# Side-chain replacements in a minibinder against a bacterial peroxiredoxin

The target is a bacterial thioredoxin-dependent peroxiredoxin.

Target sequence: MTTLKAGDKAPDFSVLNQDGNTVSLSDFQGKKLVLFFYPKASTPGCTAEACNLRDNVLRFRESGYEILGASADSSKRQLNFKNKYELPYDLLADEDHSLLNAFQVWGS

Starting binder sequence: EVEELIKEIEKLSEELRKVFGKDEKKAREIFKKILRNMIKIAKKEGNIVFVIAISEDGKFVDVYPIRNN

Here is the predicted structure of the unmutated complex.
Amino acid sequence: MTTLKAGDKAPDFSVLNQDGNTVSLSDFQGKKLVLFFYPKASTPGCTAEACNLRDNVLRFRESGYEILGASADSSKRQLNFKNKYELPYDLLADEDHSLLNAFQVWGS
Amino acid sequence: EVEELIKEIEKLSEELRKVFGKDEKKAREIFKKILRNMIKIAKKEGNIVFVIAISEDGKFVDVYPIRNN
């Protein structure tokens, strides 16, 4: 799927979240981050894993992590997904695939 | 050790591929094990980004600890 390896530098990104606000890698400088990429919001497989992450958010945040989801879906679709399943983390609307391409997960 | 934990995540990801979309209960159990290992790595290293990617066909999860900054 991706050619990134352990120890590689995370690619820069700047993408709108579900509210239309820009989220950038620099917002997390010095912090730990989980990026969850899914092919399409609200599909059954993606939903199950997004909810697993939701159920563990406190454990990640207590370890100094923030969590972001991302797909090529619009901000509106991401907001609907977030609200429907009560996901307590931002969902990035990577419609131009800049984030997906940077992490080399586009085409899955 | 972090390297050993990463190898375990890779093994669990291969096990997940075998059951994802087929046995939902087992897939959730394996994914929980992957998350627990990620948390263990997180406690040992700072400035990490974990990438979790579900394939379009739902057959696998890749997890990569990469550096932030």

Every structure here is a prediction, and the binding outcomes are computed from those structures, not measured.

## Trial 1: M to A at position 38, R to I at position 67

Q: How does the binder fare with A38 and I67?

A: Predicted affinity is lower, so the start remains the running best. Binder M38 rests against target V34 and F60, while binder R67 pairs its backbone with target D8 and A10. The variant cannot be placed reliably, so lost hydrophobic bulk is only a possible explanation.

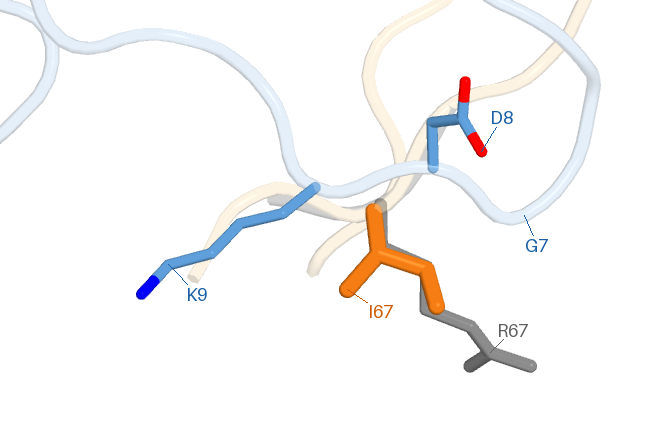
R to I at position 67 near target G7, D8 and K9, with the old side chain gray, the new one orange and the target's residues blue. Throughout, dashed lines are the polar contacts of just the one model drawn; the text goes by what most predictions agree on, which may be fewer bonds.

## Trial 2: Y to F at position 64, P to M at position 65

Q: What do F64 and M65 do in the binder's second strand?

A: They are expected to help, and both join the running best. Y64 touches target T2, whereas F64 also reaches the nonpolar L4. M65 gives up proline's contact with target A6 but keeps the backbone hydrogen bond with G7. Neither can be credited alone.

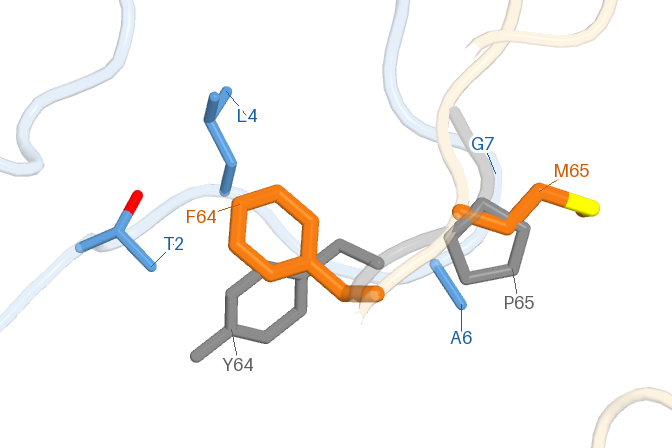
Y to F at position 64 and P to M at position 65, with target T2, L4, A6 and G7.

## Trial 3: F to I at position 50, E to M at position 56

Q: What if the binder carries I50 and M56?

A: This pair is expected to hurt. I50 keeps phenylalanine's contacts and adds target V34, while M56 keeps target W106 and adds P39. These gains do not explain the decline.

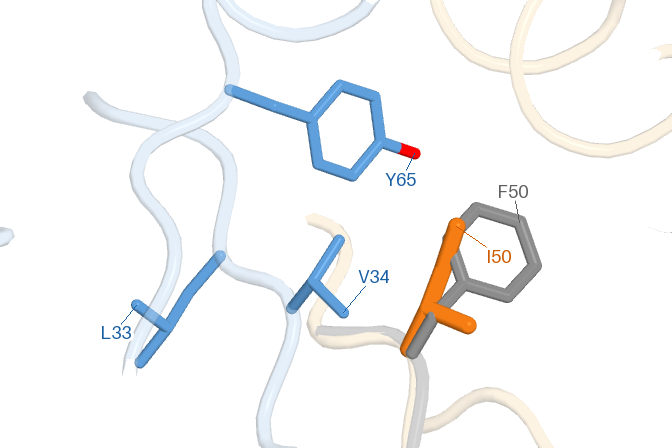
F to I at position 50, with target L33, V34 and Y65.

## Trial 4: K to N at position 43, I to F at position 52

Q: How do binder N43 and F52 compare?

A: Predicted affinity is lower. Either residue at 43 only grazes target S63. F52 keeps the backbone pairing and the contact with target F36, adding V34. The ring may fit less comfortably than isoleucine, but the contacts show no clear cause.

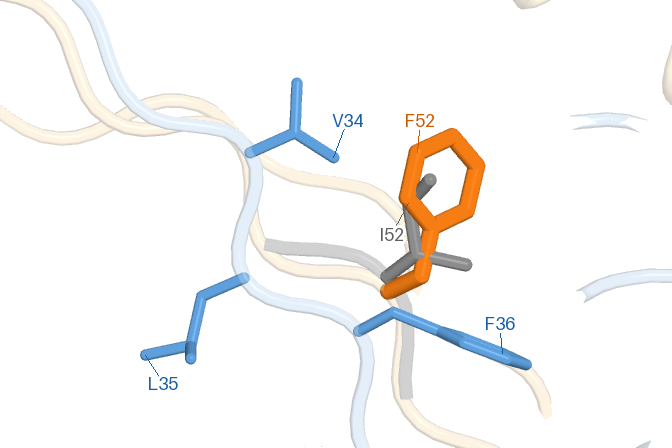
I to F at position 52, with target V34, L35 and F36.

## Trial 5: S to A at position 55, F to I at position 60

Q: What follows from A55 and I60 in the binder's loop?

A: They are expected to hurt. Binder S55 only brushes target P39, and binder F60 has no consistent target partner. The variant has no dependable docked structure; the old residues may help shape the binder itself.

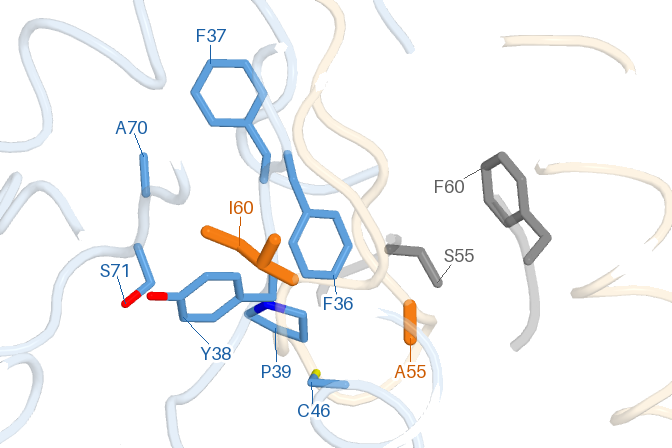
S to A at position 55 and F to I at position 60, overlaid on the earlier pose near target F37, P39 and C46.

## Trial 6: N to D at position 69

Q: What does aspartate do at the binder's C-terminus?

A: Predicted affinity is much higher, and D69 enters the running best. N69 skims target K9 and Q29, while D69 has no lasting contact. Elsewhere, the backbones of binder E45 and I48 gain hydrogen bonds to target Y65, and I48 stops pairing with target L33. Attraction to nearby target lysines is plausible, but no direct contact of D69 explains the gain.

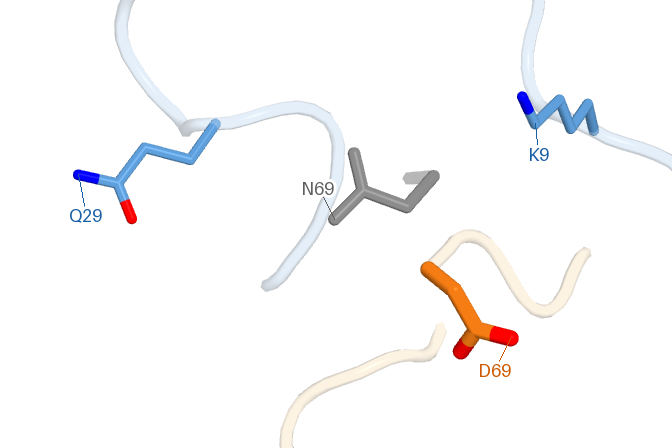
N to D at position 69, with target K9 and Q29.

## Trial 7: I to Q at position 39, I to L at position 48

Q: How does the binder respond to Q39 and L48?

A: Its predicted affinity is lower. I39 spans target N56, R59 and F60, but Q39 retains only F60, suggesting that a polar side chain covers this patch poorly. L48 trades the bond to target Y65 for backbone pairing with L33, which may also contribute.

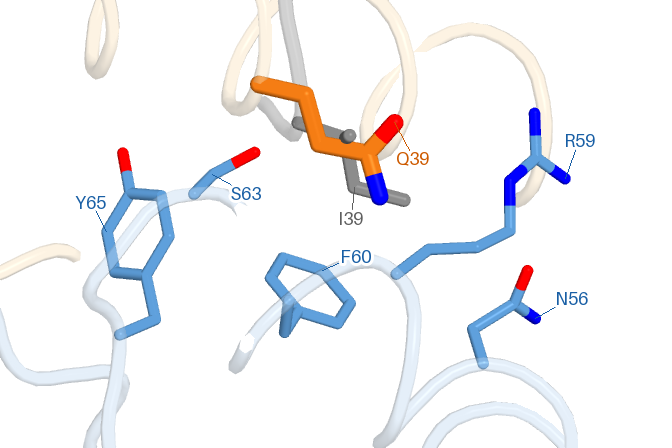
I to Q at position 39, with target N56, R59 and F60.

## Trial 8: L to M at position 35, E to Q at position 45

Q: What comes of binder M35 and Q45?

A: Together they are expected to hurt. L35 meets target N52, L53 and F60, whereas M35 meets N56 and F60. Both binder Q45 and I48 lack the earlier backbone bonds to target Y65, a possible reason for the drop.

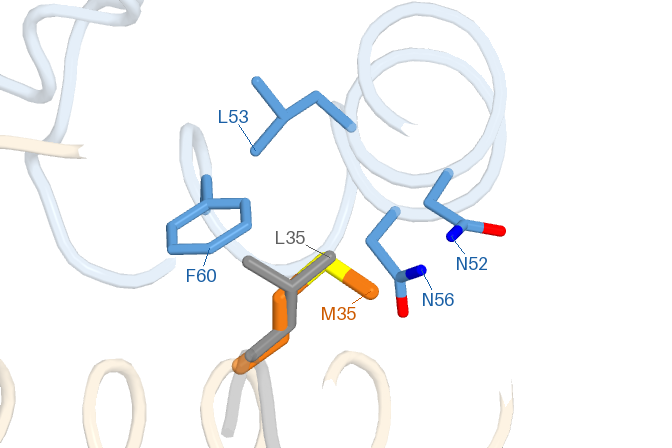
L to M at position 35, with target N52, L53, N56 and F60.

## Trial 9: R to K at position 28

Q: How does lysine compare with arginine in the binder's second helix?

A: Predicted affinity is about the same, and the running best keeps R28. Arginine lies against target A48, while K28 makes a backbone hydrogen bond to target N52. Their shared positive charge may make them interchangeable.

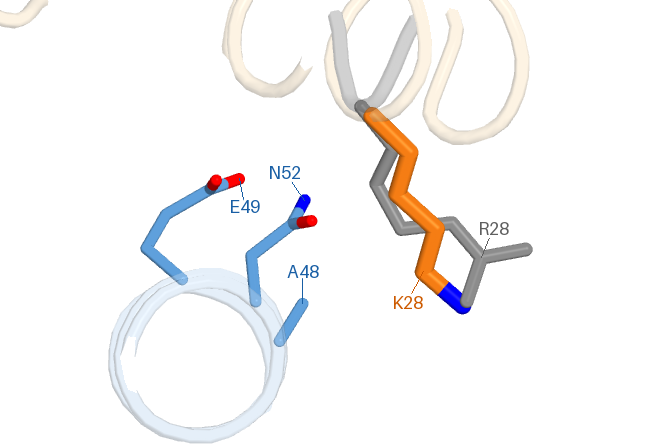
R to K at position 28, with target A48, E49 and N52.

## Trial 10: N to Y at position 47

Q: What does tyrosine do just before the binder's first strand?

A: It is expected to hurt considerably. N47 lightly touches target K31 and Y65, whereas Y47 settles against G30. Binder E45 and I48 lose their bonds to target Y65, suggesting that the bulky ring displaces this loop.

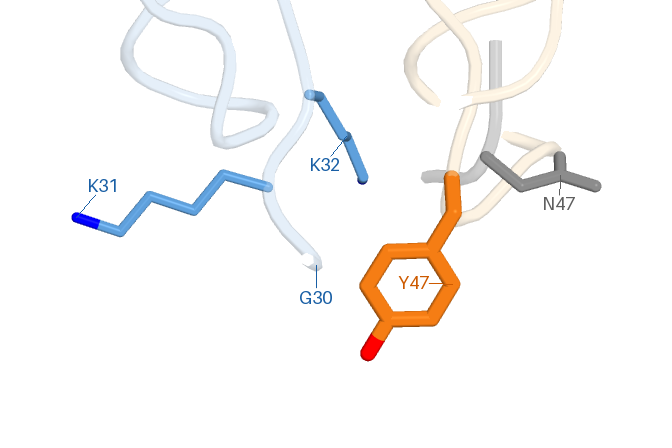
N to Y at position 47, with target G30, K31 and K32.

## Trial 11: V to A at position 49, F to Y at position 50

Q: What happens with A49 and Y50 in the binder's first strand?

A: Predicted affinity is far lower. V49 contacts target K31, L33 and L35, and F50 lies against target V34 and Y65. No trustworthy pose emerges for the variant. Less bulk at 49 or an added hydroxyl at 50 could disrupt this largely nonpolar packing.

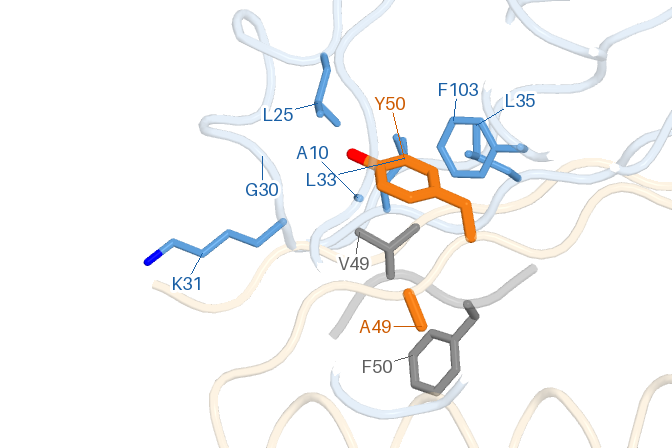
V to A at position 49 and F to Y at position 50, overlaid on the earlier pose near target K31, L33 and L35.

## Trial 12: E to M at position 45, F to L at position 64

Q: Where do M45 and L64 leave the binder?

A: They leave it with lower predicted affinity. M45's backbone bonds to target K32 instead of Y65. F64 touches target T2, L4 and V105, while L64 shifts to L4, K5 and A6. Either rearrangement could be responsible.

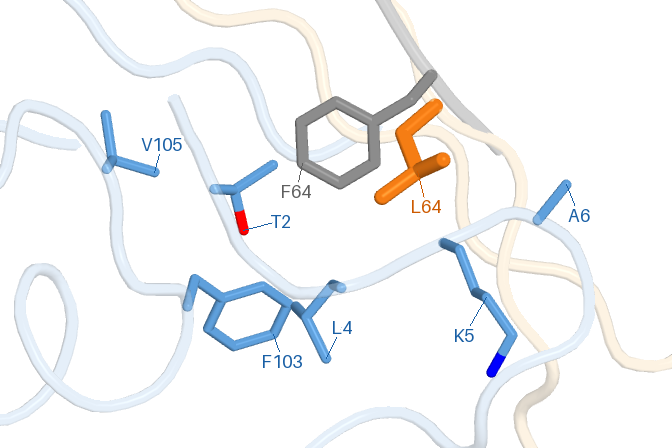
F to L at position 64, with target T2, L4, K5, A6 and V105.

## Trial 13: I to L at position 39, F to Q at position 50

Q: What is the effect of binder L39 and Q50?

A: The pair is expected to hurt greatly. L39 keeps target R59 and F60 but loses N56. Q50 preserves strand pairing and adds a hydrogen bond to target Y65, yet loses V34. That polar bond may be a poor substitute for aromatic packing.

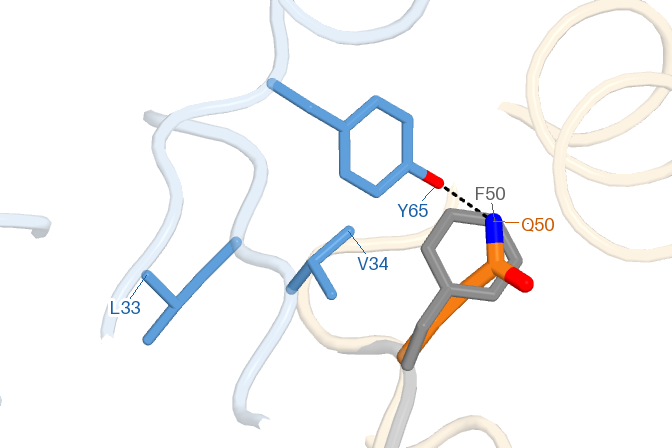
F to Q at position 50, with target L33, V34 and Y65.

## Trial 14: R to I at position 28, K to Q at position 43

Q: How does a binder with I28 and Q43 perform?

A: Predicted affinity is much lower. Local contacts change little: I28 still meets target A48, and Q43 still grazes target S63. Both replacements remove positive charge, which may matter, and the binder's backbone bonds to target Y65 disappear.

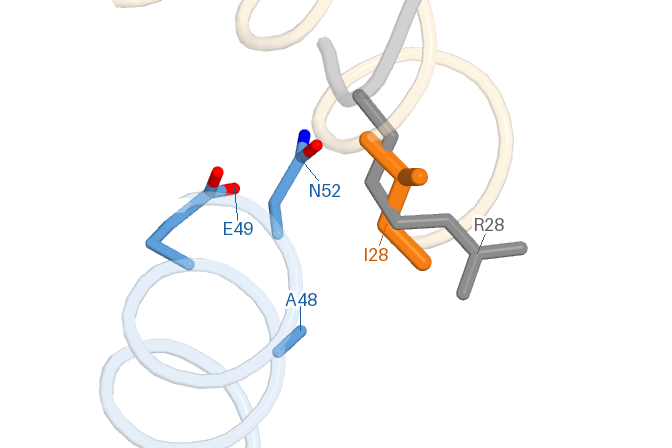
R to I at position 28, with target A48, E49 and N52.

## Trial 15: L to V at position 35, V to I at position 49

Q: What do V35 and I49 do to the binder?

A: They are expected to help, and the running best takes both. V35 leaves target N52 and L53 for N56 while keeping F60. I49 keeps target L33 and L35 but drops K31. Binder I52 now reaches target L53, so the hydrophobic residues may fit together better, though neither replacement is tested alone.

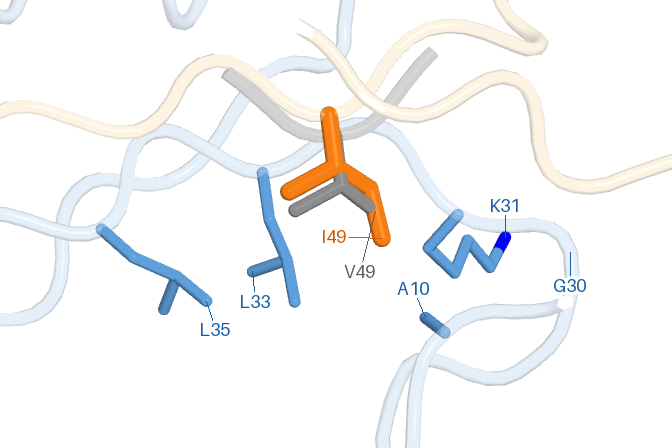
V to I at position 49, with target K31, L33 and L35.

## Trial 16: R to D at position 28

Q: What does reversing this binder charge do?

A: Predicted affinity is sharply lower. D28 loses arginine's contact with target A48 and only brushes N52, and the bonds to target Y65 are lost. Given the K28 and I28 results, positive charge seems preferred, perhaps because target E49 is nearby.

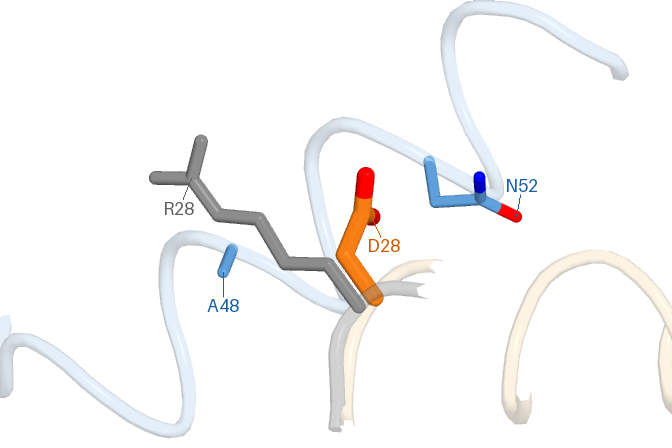
R to D at position 28, with target A48 and N52.

## Trial 17: V to L at position 35, A to K at position 53

Q: What results from binder L35 and K53?

A: They are expected to hurt substantially. L35 regains target N52 and L53, while K53 contacts target F37 in place of alanine's V105. Since earlier running bests tolerate L35, a long, charged side chain in a nonpolar site is the likelier cause, though it is not isolated.

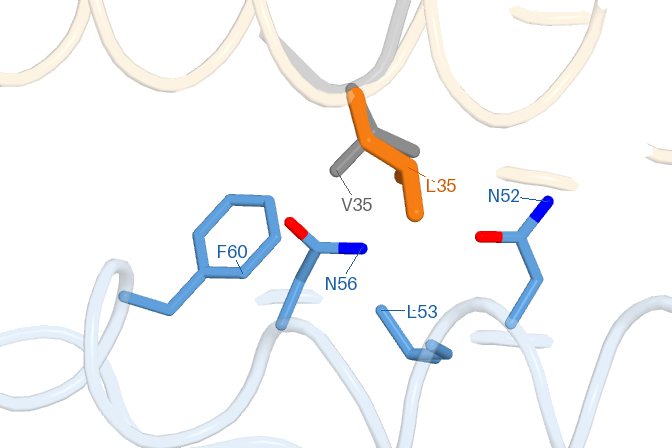
V to L at position 35, with target N52, L53, N56 and F60.

## The overall best design

The design from trial 15 is best, with far higher predicted affinity than the start. It carries L to V at position 35, V to I at position 49, Y to F at position 64, P to M at position 65 and N to D at position 69.

Final binder sequence: EVEELIKEIEKLSEELRKVFGKDEKKAREIFKKIVRNMIKIAKKEGNIIFVIAISEDGKFVDVFMIRND

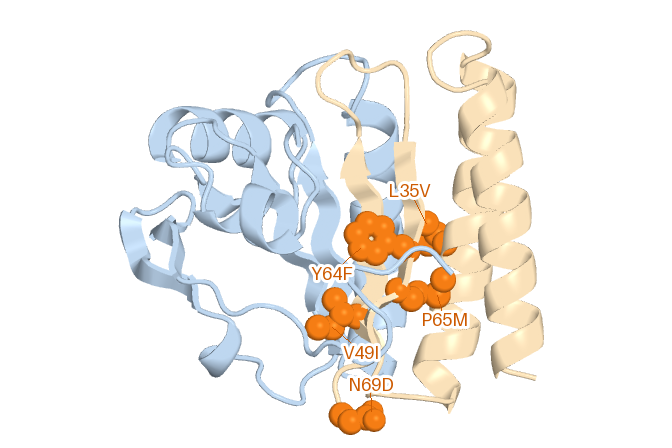
The final complex, with the target pale blue, the binder pale orange and side chains that differ from the start as orange spheres.

## What this target wants from a binder

The predictions favor a hydrophobic binder strand at positions 49 to 54, with F50, I52 and I54 pairing their backbones along target L33, L35 and F37. On the binder's helix, nonpolar V35, M38 and I39 cover target F60, F31 meets target L53, and position 28 does best with arginine or lysine. Binder F64 and I66 add hydrophobic packing near the target's N-terminus, and aspartate is favored at 69 despite lacking a steady partner.

The predictions argue against aspartate at binder position 28 and tyrosine at 47. Less certainly, because the replacements come in pairs, they disfavor alanine at 38 or 49, glutamine at 39, lysine at 53 and replacing F50. They also favor preserving the backbone hydrogen bonds from binder E45 and I48 to target Y65, whose loss repeatedly accompanies lower predicted affinity.